# A nanobody on the surface of a DUF5405 protein

The surface we are looking at belongs to a DUF5405 domain-containing protein from Enterobacterales. It brings together the start of the chain, short stretches of strand and a nearby loop, mixing hydrophobic side chains with polar groups. Our binder is a nanobody of 117 residues. Every structure and outcome here is computed, and none is measured.

Here is the target: MAKTFNWVFINNWFAIAKCDDSSFILADIRMDKETKVNNYPVRAVYSNKLTLIADITNLCVKRGVYLKTITTPSELMRESHHFNELSQQALFQLDN

And here is the starting nanobody: QVQLQESGGGLVQPGGSLRLSCAASGSISGIYLMGWYRQAPGKQREPVAISDDDEGTAYAEPVKGRFTISRDNAQNKVYLQMNSLKPEDTAVYYCWLLPLDSPPGSWGQGTQVTVSS

Here is the predicted structure of the unmutated complex.
Amino acid sequence: MAKTFNWVFINNWFAIAKCDDSSFILADIRMDKETKVNNYPVRAVYSNKLTLIADITNLCVKRGVYLKTITTPSELMRESHHFNELSQQALFQLDN
Amino acid sequence: QVQLQESGGGLVQPGGSLRLSCAASGSISGIYLMGWYRQAPGKQREPVAISDDDEGTAYAEPVKGRFTISRDNAQNKVYLQMNSLKPEDTAVYYCWLLPLDSPPGSWGQGTQVTVSS
């Protein structure tokens, strides 16, 4: 069953949503290969925006290293900054 | 309208265990998340453990490895097994659910957990 929340996508891997005034859901984006409908398995819930941003940044960097889209320390630094910015933009959209 | 009924709180010594239970009743078309928040005196209410409608779970860092959430979707119940309890786990624990179709979620009345020598 598809969830009807207002998901804000960080990228193709993760989405966030507001679950109340001060709590945020972090979920994976998992497409069902038969129906082509996305599911959003819960990964974490946060009451602290900085912790949310830090964790999203770390998760995205680790996945980039695993997938070999990040292969040098210079790329790591640049992508960390980028994922941090994406996380902040997503939070701004949830609050506004 | 959804009603949430918690049980299982109490007083326990450090290192002890408690199991919290929560049953949801009323008009329920579908539940995405069920779980537990807690609020210690003078602190903001914070998430503790959350279970989605499949196999997804999420835990706050201070409780990872000590607390286990489980969910009975057929009976709309959620449980929190709390092991290796510490004084800092002392709080009112609230059952919480979030419907599939829209926020906001619903809250229980809360159950007190006190961990003290």

We number each chain sequentially, without an antibody scheme. In CDR1, binder Y32 lies against target K3, F5 and W7, and binder L33 against target I25. CDR2 covers target V42, A44 and V45, while CDR3 reaches target C19 and the N-terminal segment. The framework joins in, with binder Y37 at target S23 and binder P47 at target V45 and S47.

Every mutation is in the binder, and we compare each variant with its parent, the best design so far.

## 1. G56→N

We begin in CDR2, where G56→N seems to enhance predicted affinity. The glycine only grazes target V42, whereas the asparagine rests against target P41. A side chain here probably lets the loop cover surface that glycine cannot reach. N56 goes into the parent.

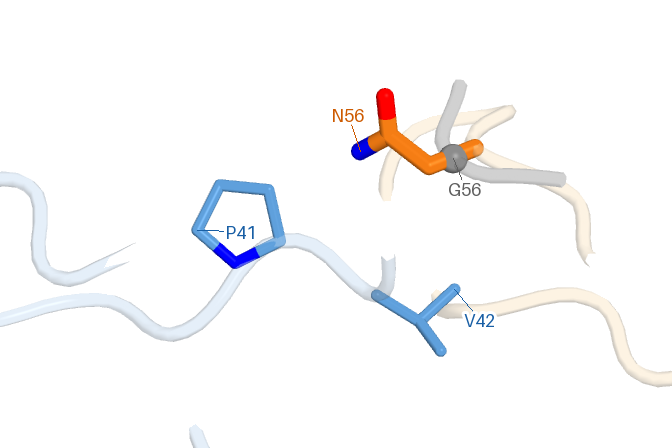
G56→N beside target P41 and V42, with the old side chain in gray, the new one in orange and target residues in blue. Throughout, dashed lines are the polar contacts of just the one model drawn; the text counts only contacts that most of the models share.

## 2. N56→Y

Following N56→Y, predicted binding is reduced. The tyrosine keeps the contact with target P41 and even adds a hydrogen bond to target R30, so the contacts do not explain the loss. Perhaps the ring is harder to accommodate than a compact amide. We keep N56.

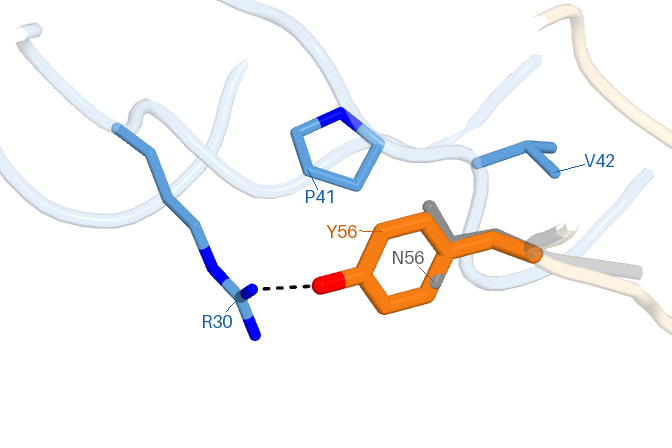
N56→Y with target R30, P41 and V42.

## 3. A58→Y

With A58→Y, also in CDR2, the modelled interface is likely better than the parent's. Alanine meets only target A44. Tyrosine stretches along target R43, A44 and V45 and hydrogen-bonds to the backbone of V45. A flat ring with a polar tip plausibly suits this strand, which offers both nonpolar surface and an available backbone group. We carry Y58 forward.

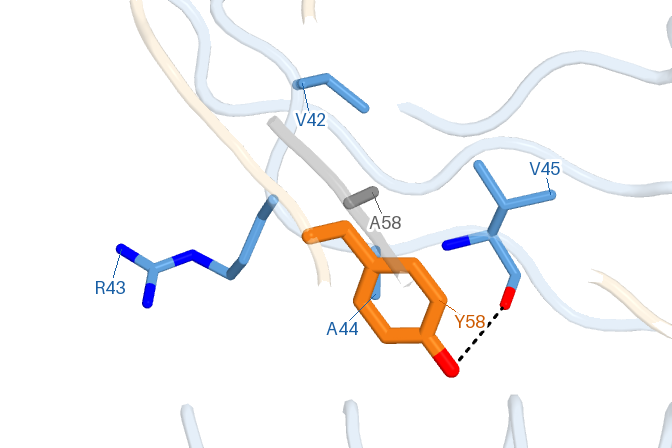
A58→Y with target V42, R43, A44 and V45.

## 4. T57→A

Predicted affinity after T57→A stands far below the parent's. This CDR2 threonine merely brushes target R43, yet without it the nanobody has no reliable placement. So light a contact cannot explain that. Threonine favors extended backbone and may help hold its neighbors in position. T57 stays.

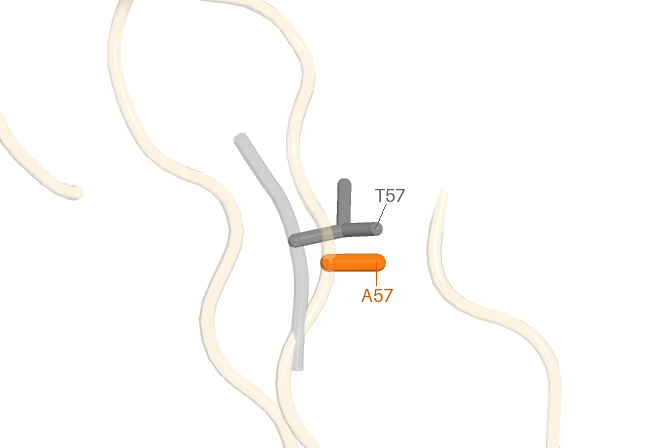
T57→A, with no target residue close enough to be drawn.

## 5. L98→H

With the parent as our baseline, L98→H in CDR3 sharply lowers predicted affinity. Leucine sits against target F5, a natural hydrophobic pairing, and with histidine the binding position becomes uncertain. In this arrangement, the site may be unable to satisfy a more polar ring. The parent is unchanged.

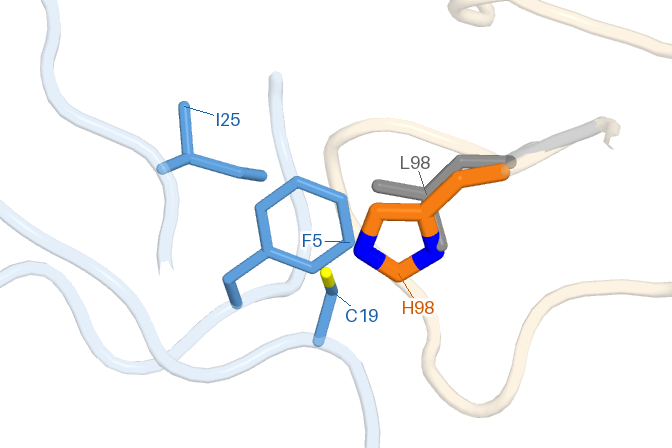
L98→H laid onto the earlier design's pose, with target F5, C19 and I25.

## 6. D52→F, L100→W, D101→S and S102→T

Together, D52→F, L100→W, D101→S and S102→T seem to diminish predicted affinity greatly, leaving no dependable model of the complex. In the parent, binder D52 in CDR2 touches target V42 and hydrogen-bonds to its backbone, which a phenylalanine side chain cannot do. In CDR3, binder L100 leans on target K3, binder D101 skims target T4, and binder S102 has no lasting partner. We cannot single out a cause, and we keep the parent.

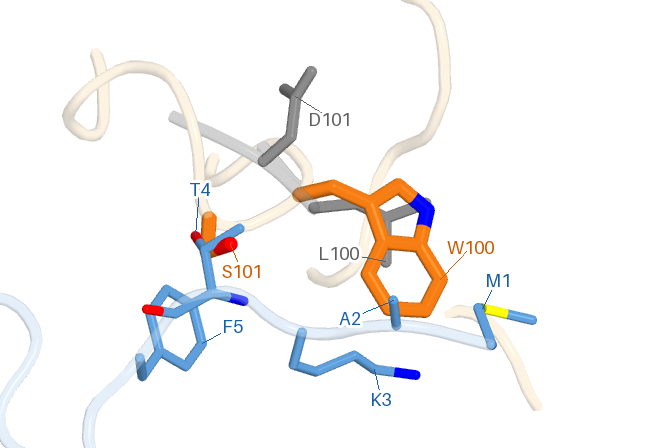
L100→W and D101→S laid onto the earlier design's pose, with target M1 through F5.

## 7. Y58→R, L98→V, S102→R and G105→A

Following Y58→R, L98→V, S102→R and G105→A, predicted binding is much reduced, and the nanobody finds no convincing position. Arginine replaces the ring lying along target R43 to V45, possibly bringing like charges together. Valine shortens the side chain facing target F5. In CDR3, bulk also arrives at binder S102, which has no stable contact, and binder G105, which just reaches target C19. Any of these could matter, and none is retained.

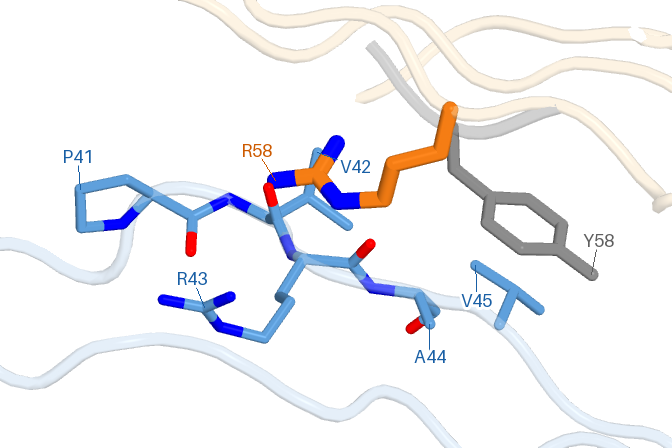
Y58→R laid onto the earlier design's pose, with target P41 through V45.

## 8. Y58→A, L98→H, L100→Q and S102→G

With Y58→A, L98→H, L100→Q and S102→G, the modelled interface is likely better than the parent's. The nanobody shifts on the target. Binder Q100 trades the leucine's contact with target K3 for a backbone-to-backbone hydrogen bond with target F5. Binder G102 makes the same kind of bond with target K3, where serine had no steady partner. Binder H98 lies against target F5, and binder A58 gives up the bond to target V45 while touching target V42, R43 and A44.

CDR1 moves too. Binder Y32 switches its hydrogen bond from the backbone of target Y40 to target W7, and binder L33 leaves target I25 and V42 for F5. In the framework, binder Y37 picks up target D20.

Notice that L98→H, so costly alone, is accepted in this company, and that the previously helpful Y58 is gone. Backbone pairing between CDR3 and the target's N-terminal segment may drive the gain, but no single mutation can take the credit. All four enter the parent.

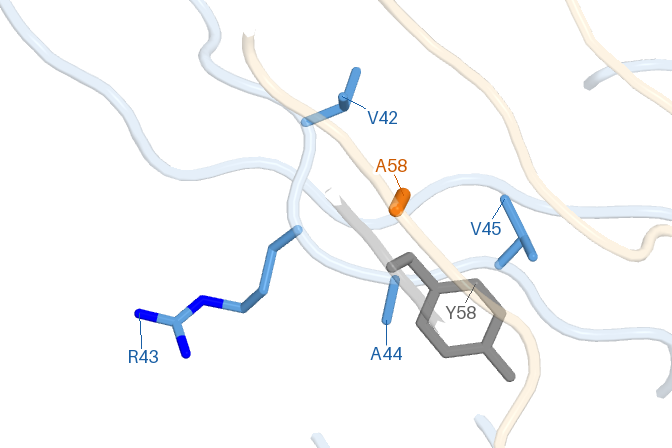
Y58→A with target V42, R43, A44 and V45.

## 9. L33→W, N56→D, T57→L and A58→G

Predicted affinity after L33→W, N56→D, T57→L and A58→G stands far below the parent's, with no trustworthy docking. Tryptophan may crowd the place where binder L33 meets target F5. In CDR2, we add charge beside target P41, replace the threonine that skims target V42 and R43, and remove the methyl group beside target V42 to A44. The effects cannot be separated, and the parent stays.

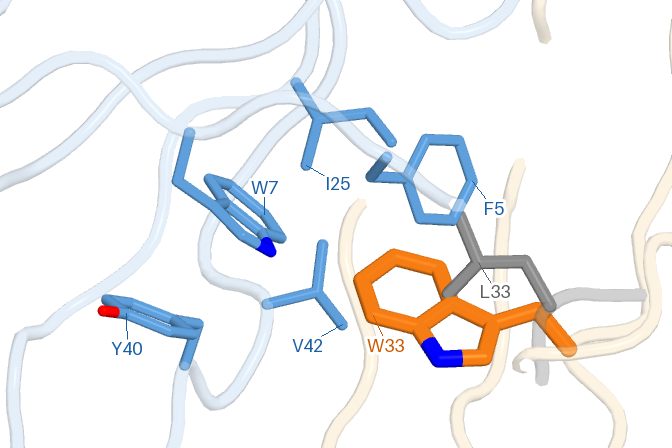
L33→W with target F5, W7, I25, Y40 and V42.

## 10. Y32→H, N56→D, W96→R and D101→S

Against the parent, Y32→H, N56→D, W96→R and D101→S greatly lower predicted affinity, and the complex is poorly defined. We shrink the ring that meets target F5 and W7, put a charge by target P41, and swap the CDR3 tryptophan on target C19 for arginine. We also replace the aspartate now hydrogen-bonded to target T4. Lost aromatic surface is one plausible cause among several. We drop the set.

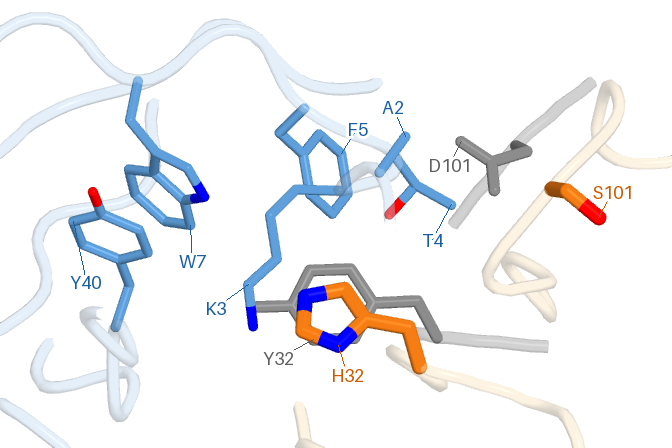
Y32→H and D101→S with target A2 through F5, W7 and Y40.

## 11. T57→D, A58→L, W96→L and D101→R

The combination T57→D, A58→L, W96→L and D101→R seems to diminish predicted affinity severely. No settled binding position emerges. CDR2 gains charge and bulk along target V42 to A44, while CDR3 loses its ring at target C19 and reverses its charge at target T4. With so much disturbed, we cannot assign blame. The parent remains.

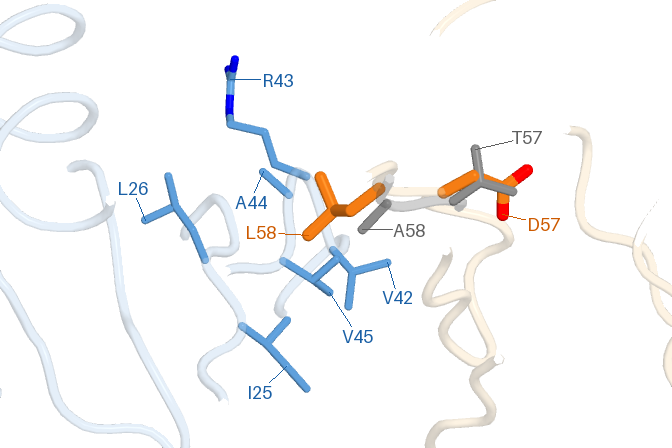
A58→L and T57→D laid onto the earlier design's pose, with target I25, L26 and V42 through V45.

## 12. I50→L

Following I50→L in CDR2, predicted binding is reduced. Isoleucine spans target I25 and V45, but leucine holds only V45. Binder Y32 returns its hydrogen bond from target W7 to the backbone of target Y40. Binder P47 loses target Y46, binder A58 trades target V42 for V45, and binder Y37 bonds to target S23. Since the two side chains are isomers, the branching probably decides the fit. We keep I50.

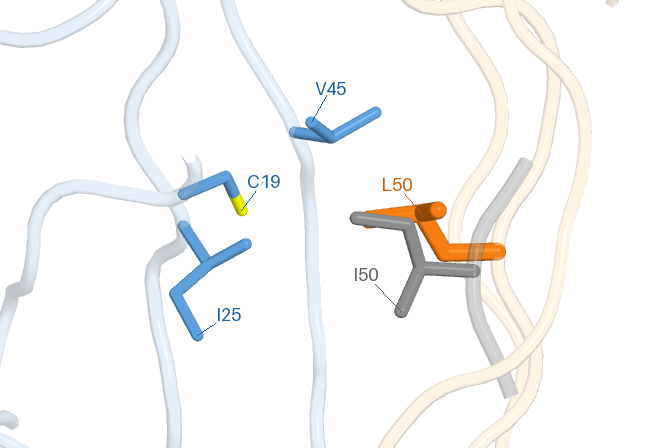
I50→L with target C19, I25 and V45.

## 13. Y32→Q

With Y32→Q, the modelled interface is likely far worse than the parent's. Tyrosine nestles against target F5 and W7 and hydrogen-bonds to W7, whereas glutamine hardly reaches either. Farther away, binder P47 loses target Y46, and binder A58 loses target V42 and R43. A flexible amide apparently cannot replace a broad ring against this aromatic patch. Y32 stays.

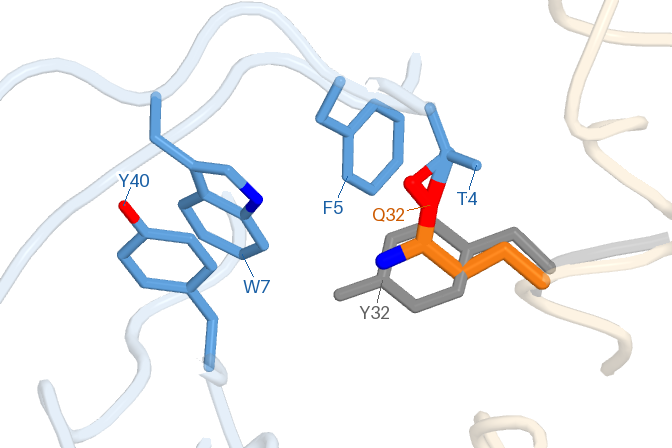
Y32→Q with target T4, F5, W7 and Y40.

## 14. D101→I

Predicted affinity after D101→I stands far below the parent's. Aspartate hydrogen-bonds to target T4, while isoleucine finds no lasting contact. Binder Y32 also comes away from target F5 and W7, and new contacts from binder Y37 to target S23 and binder A58 to target V45 do not compensate. The polar link may help keep the target's N-terminal segment against both loops. We keep D101.

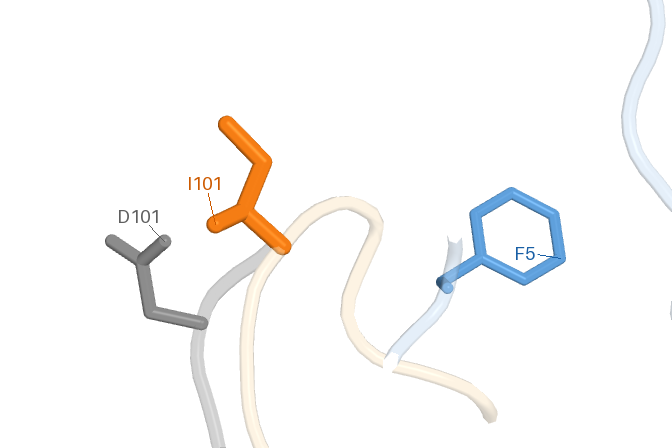
D101→I near target F5, with the old binder laid onto the new pose.

## 15. Y32→F, L33→I, D52→T and N56→E

Taking the parent as baseline, Y32→F, L33→I, D52→T and N56→E steeply lower predicted affinity and leave the binding position unresolved. In CDR1, we remove the hydroxyl from the residue bonded to target W7 and change the branching beside target F5. In CDR2, we replace the aspartate bonded to the backbone of target V42 and add charge near target P41. Modest changes may add up, though none is isolated here. The parent stands.

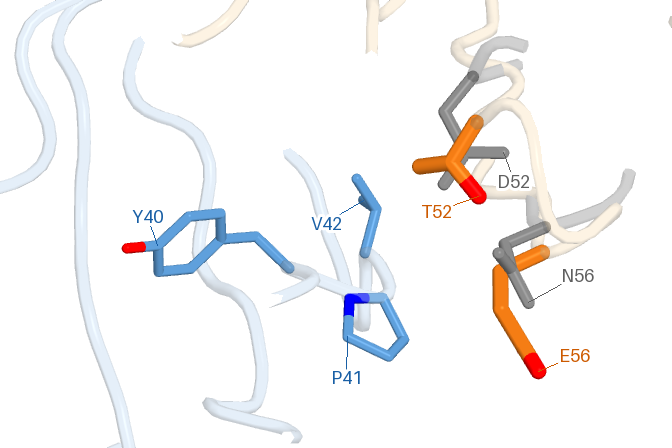
D52→T and N56→E with target Y40, P41 and V42.

## 16. Q100→I

Q100→I seems to diminish predicted affinity considerably. The backbone hydrogen bond with target F5 fades to a glancing contact. Binder Y32 loses target F5 and W7, although binder A58 gains target V45. Why should a side chain affect a backbone bond? Isoleucine branches close to the main chain, which may disturb the loop shape needed in this arrangement. Q100 stays.

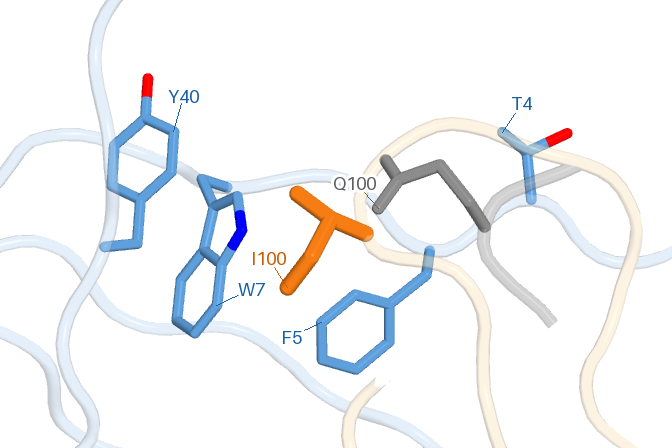
Q100→I with target T4, F5, W7 and Y40.

## 17. G102→W

Following G102→W, predicted binding is greatly reduced. Glycine pairs its backbone with that of target K3, while tryptophan only brushes target K3 and T4. Binder Y32 again switches its hydrogen bond from target W7 to Y40. The framework loses target D20 and Y46, despite a new bond to target S23, and binder A58 gains target V45. The pairing probably needs glycine's small size or backbone freedom. We keep G102.

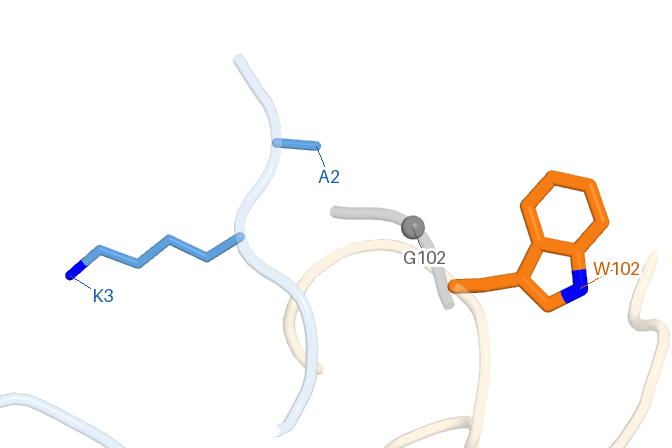
G102→W with target A2 and K3.

## What this target wants from a binder

Our best design is variant 8, which carries G56→N, L98→H, L100→Q and S102→G, with position 58 back at alanine. Its modelled interface is confident, and it is predicted to bind far better than the starting nanobody.

Here is its sequence: QVQLQESGGGLVQPGGSLRLSCAASGSISGIYLMGWYRQAPGKQREPVAISDDDENTAYAEPVKGRFTISRDNAQNKVYLQMNSLKPEDTAVYYCWLHPQDGPPGSWGQGTQVTVSS

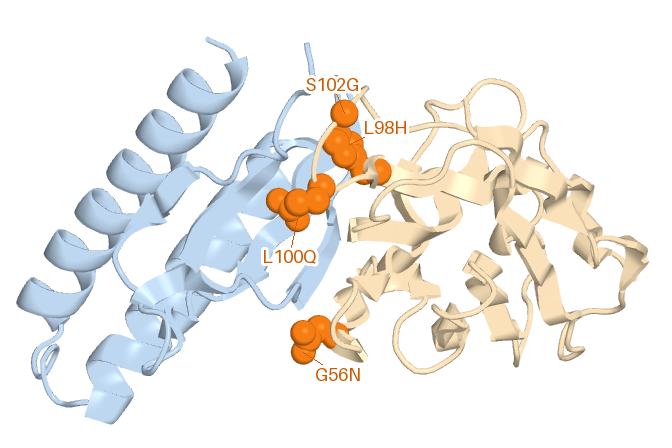
The whole final complex, with the target in pale blue, the binder in pale orange and side chains that differ from the start as orange spheres.

The predictions favor a binder that holds the target's N-terminal segment through both polar and aromatic contacts. In CDR3, that means Q100 and G102 pairing with the backbone of target F5 and K3, and D101 bonding to target T4. Around target F5 and W7, they favor tyrosine at binder position 32, with binder L33 and H98 also meeting F5. That histidine is supported only alongside the mutations it arrives with.

In CDR2, they favor isoleucine at 50 across target I25 and V45, threonine at 57, and a compact asparagine at 56 against target P41. Tyrosine at 58 helps the earlier arrangement, while alanine serves in the final one. Binder D52 at target V42 and binder W96 at target C19 persist, though neither is tested alone. The framework completes the surface, with binder Y37 and W107 at target D20 and binder P47 along target V45 to S47.

What the predictions ask us to avoid is losing the ring at binder position 32, trimming 57 to alanine, swapping 50 to leucine, or putting tyrosine at 56. Above all, they disfavor bulky hydrophobic replacements at binder positions 100 to 102 of this design, where loop shape and hydrogen bonding appear to count for more than added nonpolar surface.